The surface covered by the binder lay on a response regulator of the LytR/AlgR family from Blautia; the sequence used may be only one domain of the protein. Members of this family typically control transcription by binding DNA. The covered patch was built mainly from one helix and the chain's tail end, with a short strand segment along one edge. It was largely greasy and aromatic, but basic, acidic and amide side chains were interspersed around it.

Target sequence: MDITYVENIGRNVRYNLQSGRKIEAGRRNGTFEEVVAPLADEKEFVQTHKSFFVNLKYIKSIRENHVLLDNGTEIPVAKRRKTELQNKYMAYTFGDEII

Starting binder sequence: SRRERKRKEFEEAVKEAAEKVGDEKEKEELEKHLREFRDRLLDIIERAKDPKNIEKGYFFLDLARDIAKEDPDLKYLLKIMGKMIEYIEERAAQ

Structure prediction before any mutation:
Amino acid sequence: MDITYVENIGRNVRYNLQSGRKIEAGRRNGTFEEVVAPLADEKEFVQTHKSFFVNLKYIKSIRENHVLLDNGTEIPVAKRRKTELQNKYMAYTFGDEII
Amino acid sequence: SRRERKRKEFEEAVKEAAEKVGDEKEKEELEKHLREFRDRLLDIIERAKDPKNIEKGYFFLDLARDIAKEDPDLKYLLKIMGKMIEYIEERAAQ
Repeated sequence: MDITYVENIGRNVRYNLQSGRKIEAGRRNGTFEEVVAPLADEKEFVQTHKSFFVNLKYIKSIRENHVLLDNGTEIPVAKRRKTELQNKYMAYTFGDEII
Repeated sequence: SRRERKRKEFEEAVKEAAEKVGDEKEKEELEKHLREFRDRLLDIIERAKDPKNIEKGYFFLDLARDIAKEDPDLKYLLKIMGKMIEYIEERAAQ
């Protein structure tokens, strides 16, 4: 099961799969960050915005205010998170030694 | 054109990055390598036939531009730019 990005919608979390299927996790217990923490330990995920958690594998490009995913979806990037996003993208894409 | 705009934006970043480097010799080396990378990547983009490779090329150009502006560390930039060129050339060759 390949997750492309996770979205916080009110008190619900939506998992967006590579297939286009969407899984609603129902009401979350805790903050968005706490719910997605198991994925955050995976080196292929990064938080781009308070409400979005993105799989680096599916990033087509990083633009000024959003990432573009392979399937054409645009995910917001908070200004203060952009440097971390770029660094994680490079480590994932080119290898950890690039840091 | 898109090519001209991106070339101009990159050159502005080269000058900004160079201003952060105190040593004149290091400044000259930084500018040289950034401009060589820019020219090589733009040439690859111009020859690319697959739109995916064109878009990836411009994304890498933007990414290198942003990194150079924030942290003009030549050793790090040479590693990044080298990997970007390798990545693009491998995809062009299939």

On the target, the strand edge comprised K60, S61 and I62, with I59 in the adjoining loop. The central helical face contributed K82, T83, Q86, N87, Y89 and M90, and the far side was formed by T93, F94, E97 and I98, with I99 just beyond.

The binder was a minibinder of 94 residues that met this surface with two helices. From its helix 3, F59 lay against S61, I62 and Y89, F60 against F94, L63 against Q86, Y89 and M90, and I67 against M90. K56 hydrogen-bonded to the backbone of K60, and D66 to Q86. From its helix 4, Y76 touched I98, I80 covered M90 and I98, and M84 and Y87 reached F94, with Y87 also touching T93. K83 lay on F94 and formed a salt bridge with E97.

All structures, contacts and binding effects described here were computed; none was measured. Each mutant was compared with the working design, meaning the best predicted design up to that point.

### Mutant 1: F59W/L63H/K83T

The mutant F59W/L63H/K83T changed two greasy positions on helix 3 and one charged position on helix 4, and its predicted binding was greatly reduced. In the starting design, F59 and L63 both contacted Y89 on the target, while K83 paired with E97. The model gave no trustworthy placement for the three new side chains, so their contacts could not be read. Histidine is more polar than leucine and threonine lacks lysine's charge, which may have contributed, but the three effects could not be separated. The starting design remained the working design.

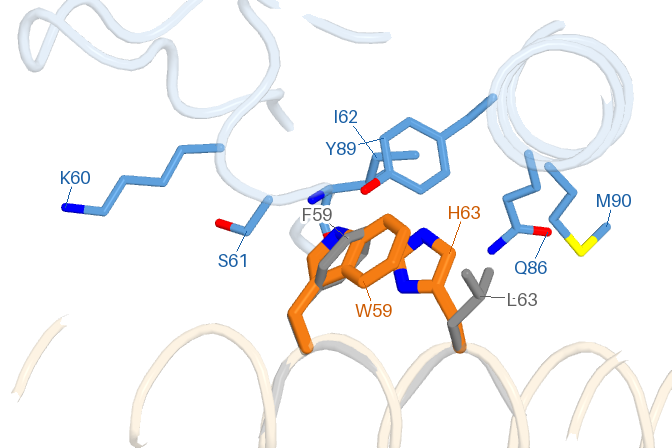
Close-up of F59W and L63H, with the mutant laid onto the earlier design's pose; old side chains are gray, new ones orange, and target residues K60, S61, I62, Q86, Y89 and M90 blue. Only one of the repeated predictions is pictured each time, with dashes for its possible hydrogen bonds; the discussion ignores those that don't recur across predictions.

### Mutant 2: I67V

The single substitution I67V, in the middle of the binder's helix 3, gave much improved predicted binding. Both isoleucine and the smaller valine rested on M90 of the target. The binder's E55 also gained a hydrogen bond to S61. A slightly smaller side chain may have suited the space beside M90 better, although the contact list alone did not establish this. Because I67V was tested alone, the predicted gain belonged to it, and V67 was carried forward.

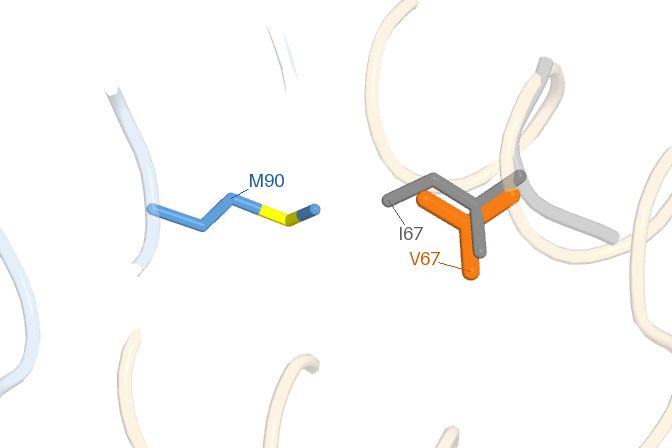
Close-up of I67V beside target residue M90.

### Mutant 3: K56P/L63F

With K56P and L63F introduced together on helix 3, predicted binding was greatly reduced. In the working design, K56 hydrogen-bonded to the backbone of K60 and to Y89, while L63 covered Q86, Y89 and M90. Neither replacement was placed with confidence. Proline cannot supply lysine's charged side chain and is poorly tolerated within helices, a likely part of the problem; phenylalanine is also bulkier than leucine. The pair left their shares unresolved, and the working design kept K56 and L63.

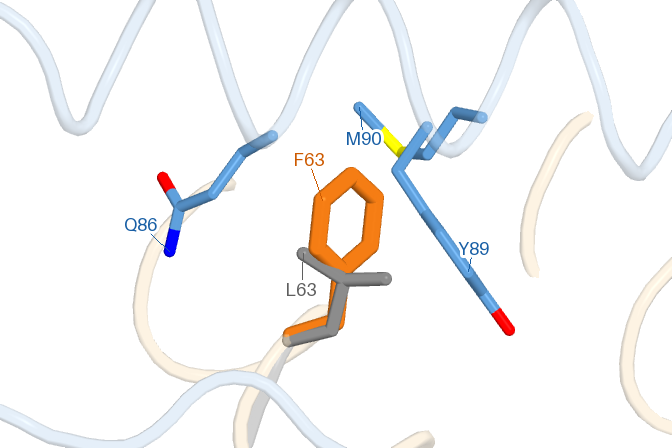
Close-up of L63F, with the mutant laid onto the earlier design's pose, near target residues Q86, Y89 and M90.

### Mutant 4: F10V/E90K

The mutant F10V/E90K combined a smaller greasy residue on helix 1 with a charge reversal on helix 4, and its predicted binding was improved. Neither position had a steady contact with the target before or after substitution. The interface contacts therefore did not explain the gain, nor did they show which substitution mattered. Both V10 and K90 entered the working design.

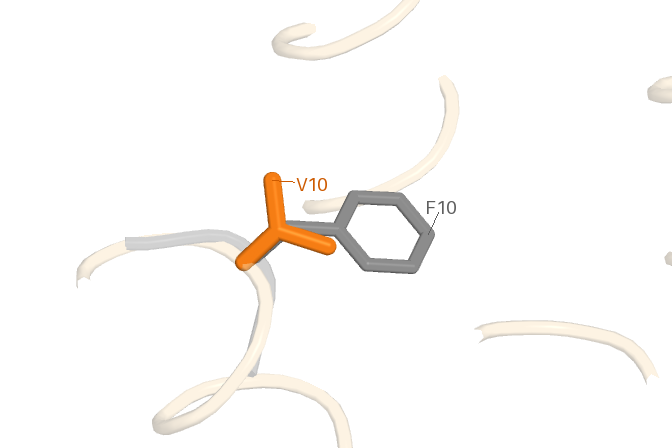
Close-up of F10V, with no target residue close enough to be drawn.

### Mutant 5: F59M/K83Y

Predicted binding was greatly reduced in F59M/K83Y, which replaced an aromatic residue on helix 3 and a lysine on helix 4. F59 had lain against S61, I62 and Y89 of the target, and K83 against F94. The model placed neither new side chain reliably. Methionine is greasy but not aromatic, while tyrosine lacks lysine's positive charge; either loss could have contributed. The working design was unchanged.

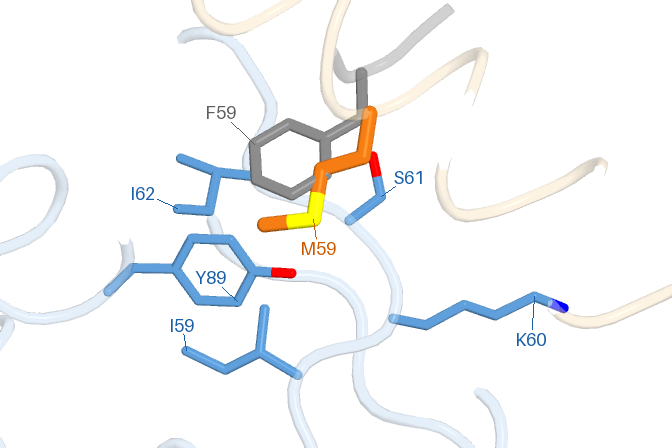
Close-up of F59M near target residues I59, K60, S61, I62 and Y89.

### Mutant 6: I88M/A92V

The mutant I88M/A92V altered two greasy positions near the end of helix 4, and predicted binding was greatly reduced. Neither residue steadily touched the target in either version. Elsewhere, K83 gained a salt bridge with E97, but E55 lost its contacts with K60 and S61, including the hydrogen bond to S61. Those changes did not clearly account for so large a drop. Neither substitution was kept at this stage.

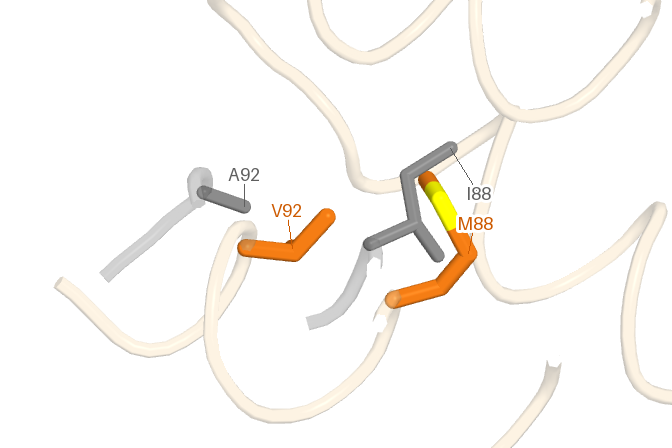
Close-up of I88M and A92V, with no target residue close enough to be drawn.

### Mutant 7: R65M/Y76R/A92V

The triple mutant R65M/Y76R/A92V changed one position on helix 3 and two on helix 4, and predicted binding was improved. Positions 65 and 92 had no steady target contact before or after. At position 76, tyrosine had touched I98, whereas arginine hydrogen-bonded to N87. D66 of the binder also gained a salt bridge with K82, while E55 lost its contacts with K60 and S61. Arginine's polar, charged end may have suited the amide of N87, but the credit could not be divided among the three. M65, R76 and V92 were all carried forward.

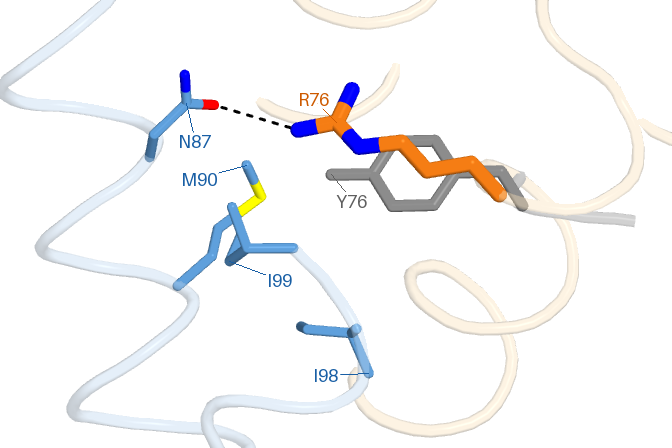
Close-up of Y76R near target residues N87, M90, I98 and I99.

### Mutant 8: K56Q/K83L/M84V

In K56Q/K83L/M84V, both lysines lost their charge and a methionine became the smaller valine; predicted binding was greatly reduced. Q56 kept neither of K56's hydrogen bonds, to Y89 and to the backbone of K60. L83 and V84 still lay on F94, as K83 and M84 had. E70 gained a hydrogen bond to T83, while L63 lost contact with Y89. The loss of positive charge at two positions was a plausible reason, though not an isolated one. The working design stood.

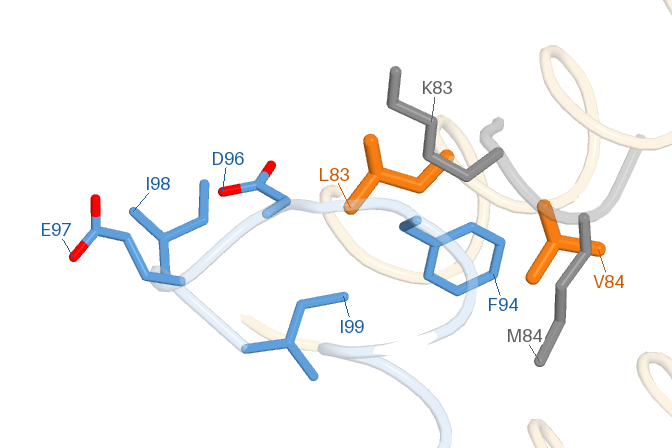
Close-up of K83L and M84V near target residues F94, D96, E97, I98 and I99.

### Mutant 9: K56Y/V67I/Y87V

The mutant K56Y/V67I/Y87V restored the starting isoleucine at position 67 while changing two further contact residues, and predicted binding was greatly reduced. In the working design, K56 hydrogen-bonded to Y89 and to the backbone of K60, V67 rested on M90, and Y87 covered T93 and F94. No new side chain was positioned with confidence. Valine at 87 removed an aromatic ring that had faced an aromatic neighbor, one possible contributor among three. None of the changes was retained.

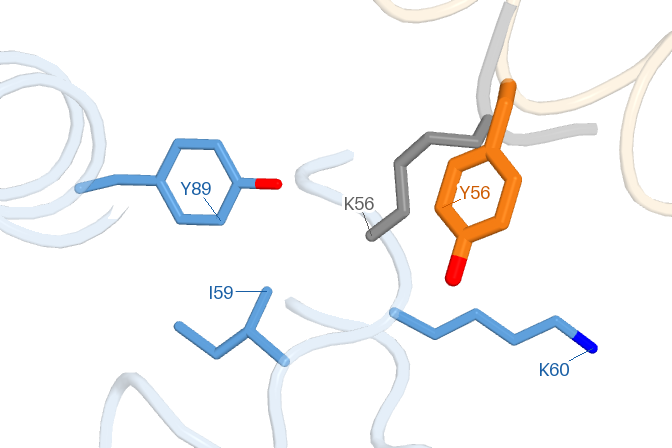
Close-up of K56Y near target residues I59, K60 and Y89.

### Mutant 10: N53D/R76Y/L78R

The mutant N53D/R76Y/L78R brought back the starting tyrosine at position 76 and added charge at two other positions; predicted binding was reduced. Neither position 53 nor position 78 touched the target steadily in either version. R76 had hydrogen-bonded to N87, whereas Y76 made only marginal contact with N87, M90 and I98. Loss of the polar interaction with N87 may have mattered, but the other two substitutions could not be excluded. R76 stayed in the working design.

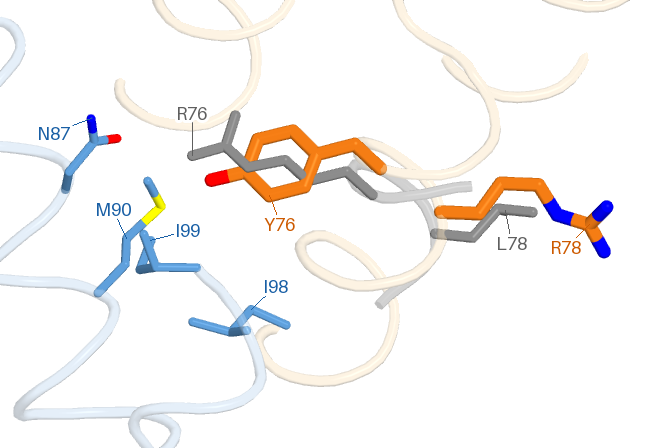
Close-up of R76Y and L78R near target residues N87, M90, I98 and I99.

### Mutant 11: F59K/F60W/R76Y

Predicted binding was greatly reduced when F59K, F60W and R76Y were combined. Before substitution, F59 covered S61, I62 and Y89, F60 lay on Y89 and F94, and R76 hydrogen-bonded to N87. None of the replacements had a dependable modelled position. Lysine in place of F59 put a charge where a greasy ring had faced I62 and Y89, a probable contributor, though the trio did not isolate it. All three original residues were retained.

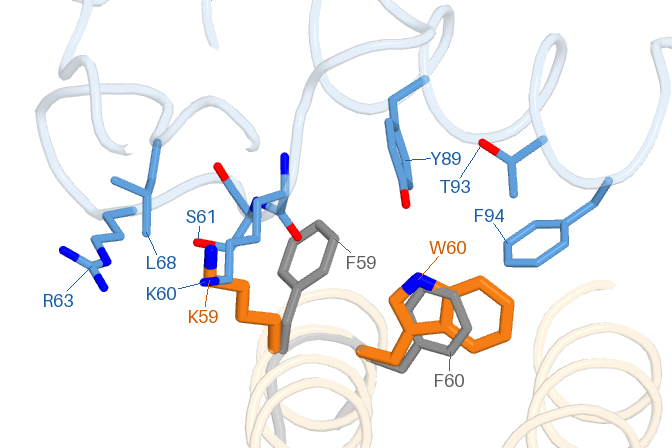
Close-up of F59K and F60W, with the mutant laid onto the earlier design's pose, near target residues K60, S61, R63, L68, Y89, T93 and F94.

### Mutant 12: K56E/I80V

The mutant K56E/I80V reversed a charge on helix 3 and trimmed a greasy residue on helix 4, and predicted binding was reduced. E56 lost both hydrogen bonds made by K56, to Y89 and to the backbone of K60. V80 still covered M90 and I98, just as I80 had. The contacts pointed towards position 56 as the likelier source of the loss, although the smaller V80 could also have contributed. The working design kept K56 and I80.

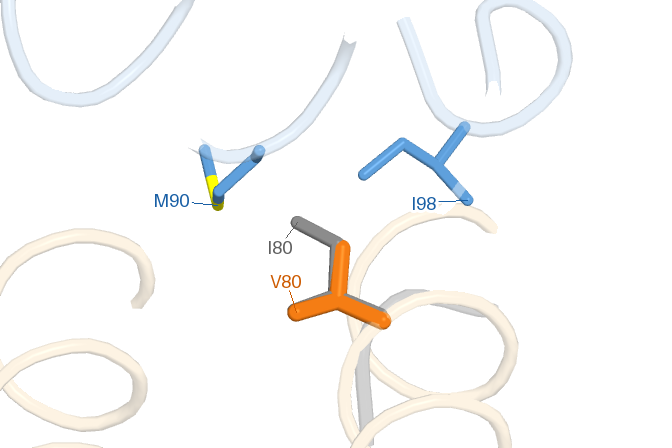
Close-up of I80V near target residues M90 and I98.

### Mutant 13: M84I

The lone substitution M84I, on helix 4, left predicted binding reduced. Both side chains lay on F94, so the listed contact did not distinguish them. Isoleucine is shorter and branched, and it may have covered the ring less well than the longer methionine. Here the predicted loss could be assigned to position 84 itself, and M84 was retained.

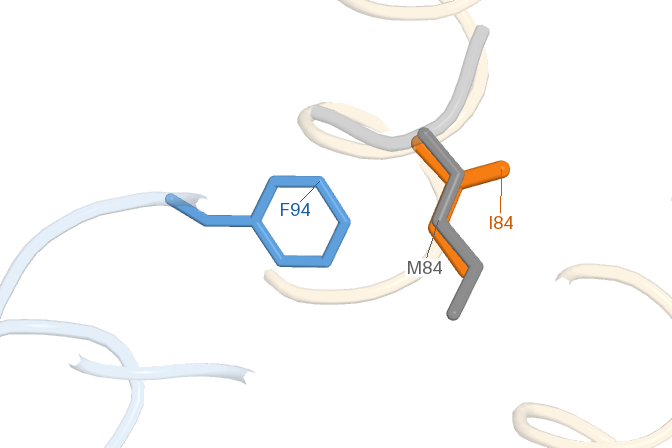
Close-up of M84I near target residue F94.

### Mutant 14: F59W/I80D

For F59W/I80D, which paired a larger aromatic residue on helix 3 with an acidic one on helix 4, predicted binding was greatly reduced. F59 had contacted S61, I62 and Y89, and I80 had covered M90 and I98. Neither replacement was confidently placed. Aspartate's negative charge was a poor match for the greasy pair M90 and I98, which probably contributed; the effect of tryptophan remained unresolved. The working design was kept.

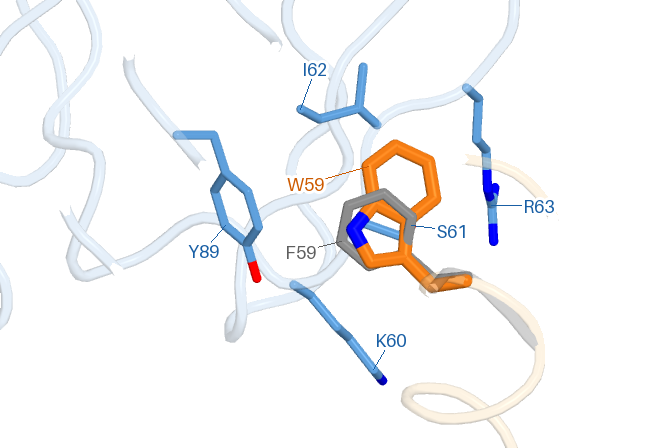
Close-up of F59W, with the mutant laid onto the earlier design's pose, near target residues K60, S61, I62, R63 and Y89.

### Mutant 15: K83T

With K83T as the only substitution, predicted binding was greatly reduced. T83 still touched F94, as K83 had, so that contact did not explain the result. Threonine is shorter and uncharged, and the loss of a positive charge near the acidic E97 may have been responsible, even though no salt bridge was listed in the working design. The result tied a large predicted penalty to this position alone, and K83 was kept.

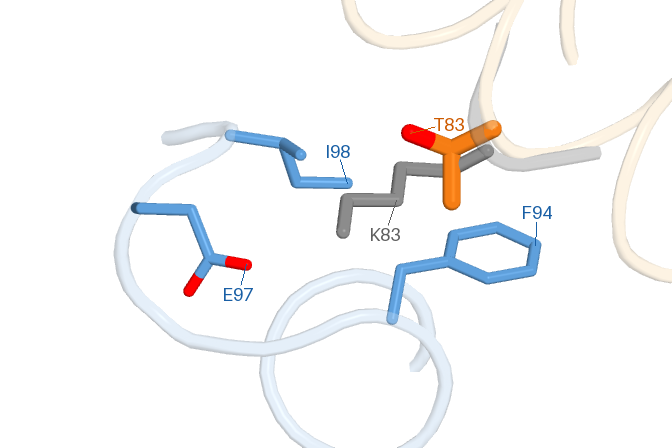
Close-up of K83T near target residues F94, E97 and I98.

### Mutant 16: K56R/V67I/K83Q

The mutant K56R/V67I/K83Q left predicted binding greatly reduced. R56 kept the hydrogen bond to Y89 but lost the one to the backbone of K60. I67 still rested on M90 and Q83 on F94, while L63 lost its contact with M90. Glutamine's lack of charge was again a possible reason, but the combination did not isolate it. No substitution was carried forward.

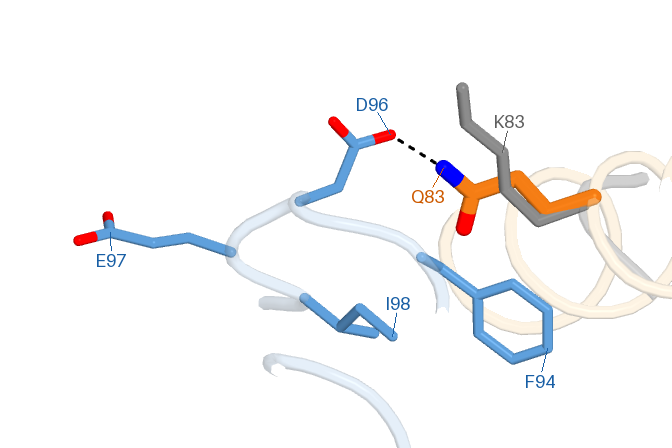
Close-up of K83Q near target residues F94, D96, E97 and I98.

### The final design

The best predicted design was therefore the one reached with R65M/Y76R/A92V. It carried F10V, I67V, R65M, Y76R, E90K and A92V relative to the start, and its predicted binding was much improved over that design.

Final binder sequence: SRRERKRKEVEEAVKEAAEKVGDEKEKEELEKHLREFRDRLLDIIERAKDPKNIEKGYFFLDLAMDVAKEDPDLKRLLKIMGKMIEYIEKRVAQ

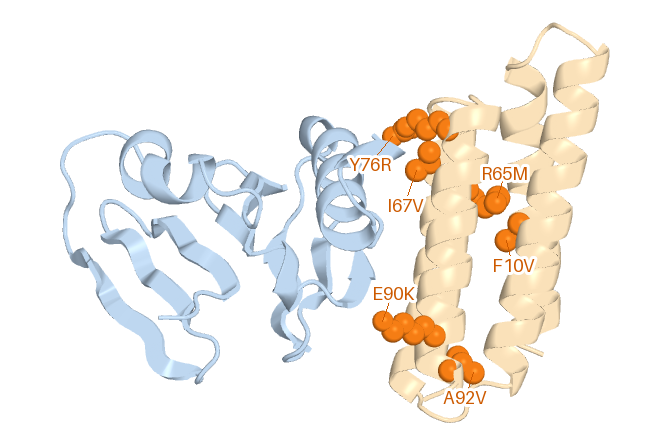
The whole final complex, with the target pale blue, the binder pale orange, and side chains that differ from the start shown as orange spheres.

### What this target wanted from a binder

The predictions favored a greasy core on helix 3, with F59 against S61, I62 and Y89, F60 against Y89 and F94, and L63 against Q86, Y89 and M90. Every tested replacement at these positions accompanied a large predicted loss, though always alongside other substitutions. At position 67, a small greasy residue was favored against M90: valine outperformed isoleucine when tested alone.

On helix 4, the predictions favored I80 over M90 and I98, M84 on F94, and Y87 beside T93 and F94. The case for M84 over isoleucine was isolated; those for I80 and Y87 were not. An acidic residue facing the greasy M90 and I98 is best avoided.

Charged and polar positions mattered around this core. Lysine was favored at 83, where threonine alone brought a large predicted loss and the uncharged tyrosine, leucine and glutamine fared no better in combinations. Lysine also appeared preferable at 56, where it bonded to Y89 and the backbone of K60; five alternatives all coincided with losses, but never alone. Arginine at 76, facing N87, and D66, facing K82 and Q86, completed the predicted interface, with the benefit of R76 still unseparated from its companions.

Finally, changes away from the interface were not neutral by default. F10V/E90K came with a predicted gain and I88M/A92V with a large loss, yet A92V later formed part of an improved mutant. The predictions therefore favored testing such substitutions singly before assigning them any credit or blame.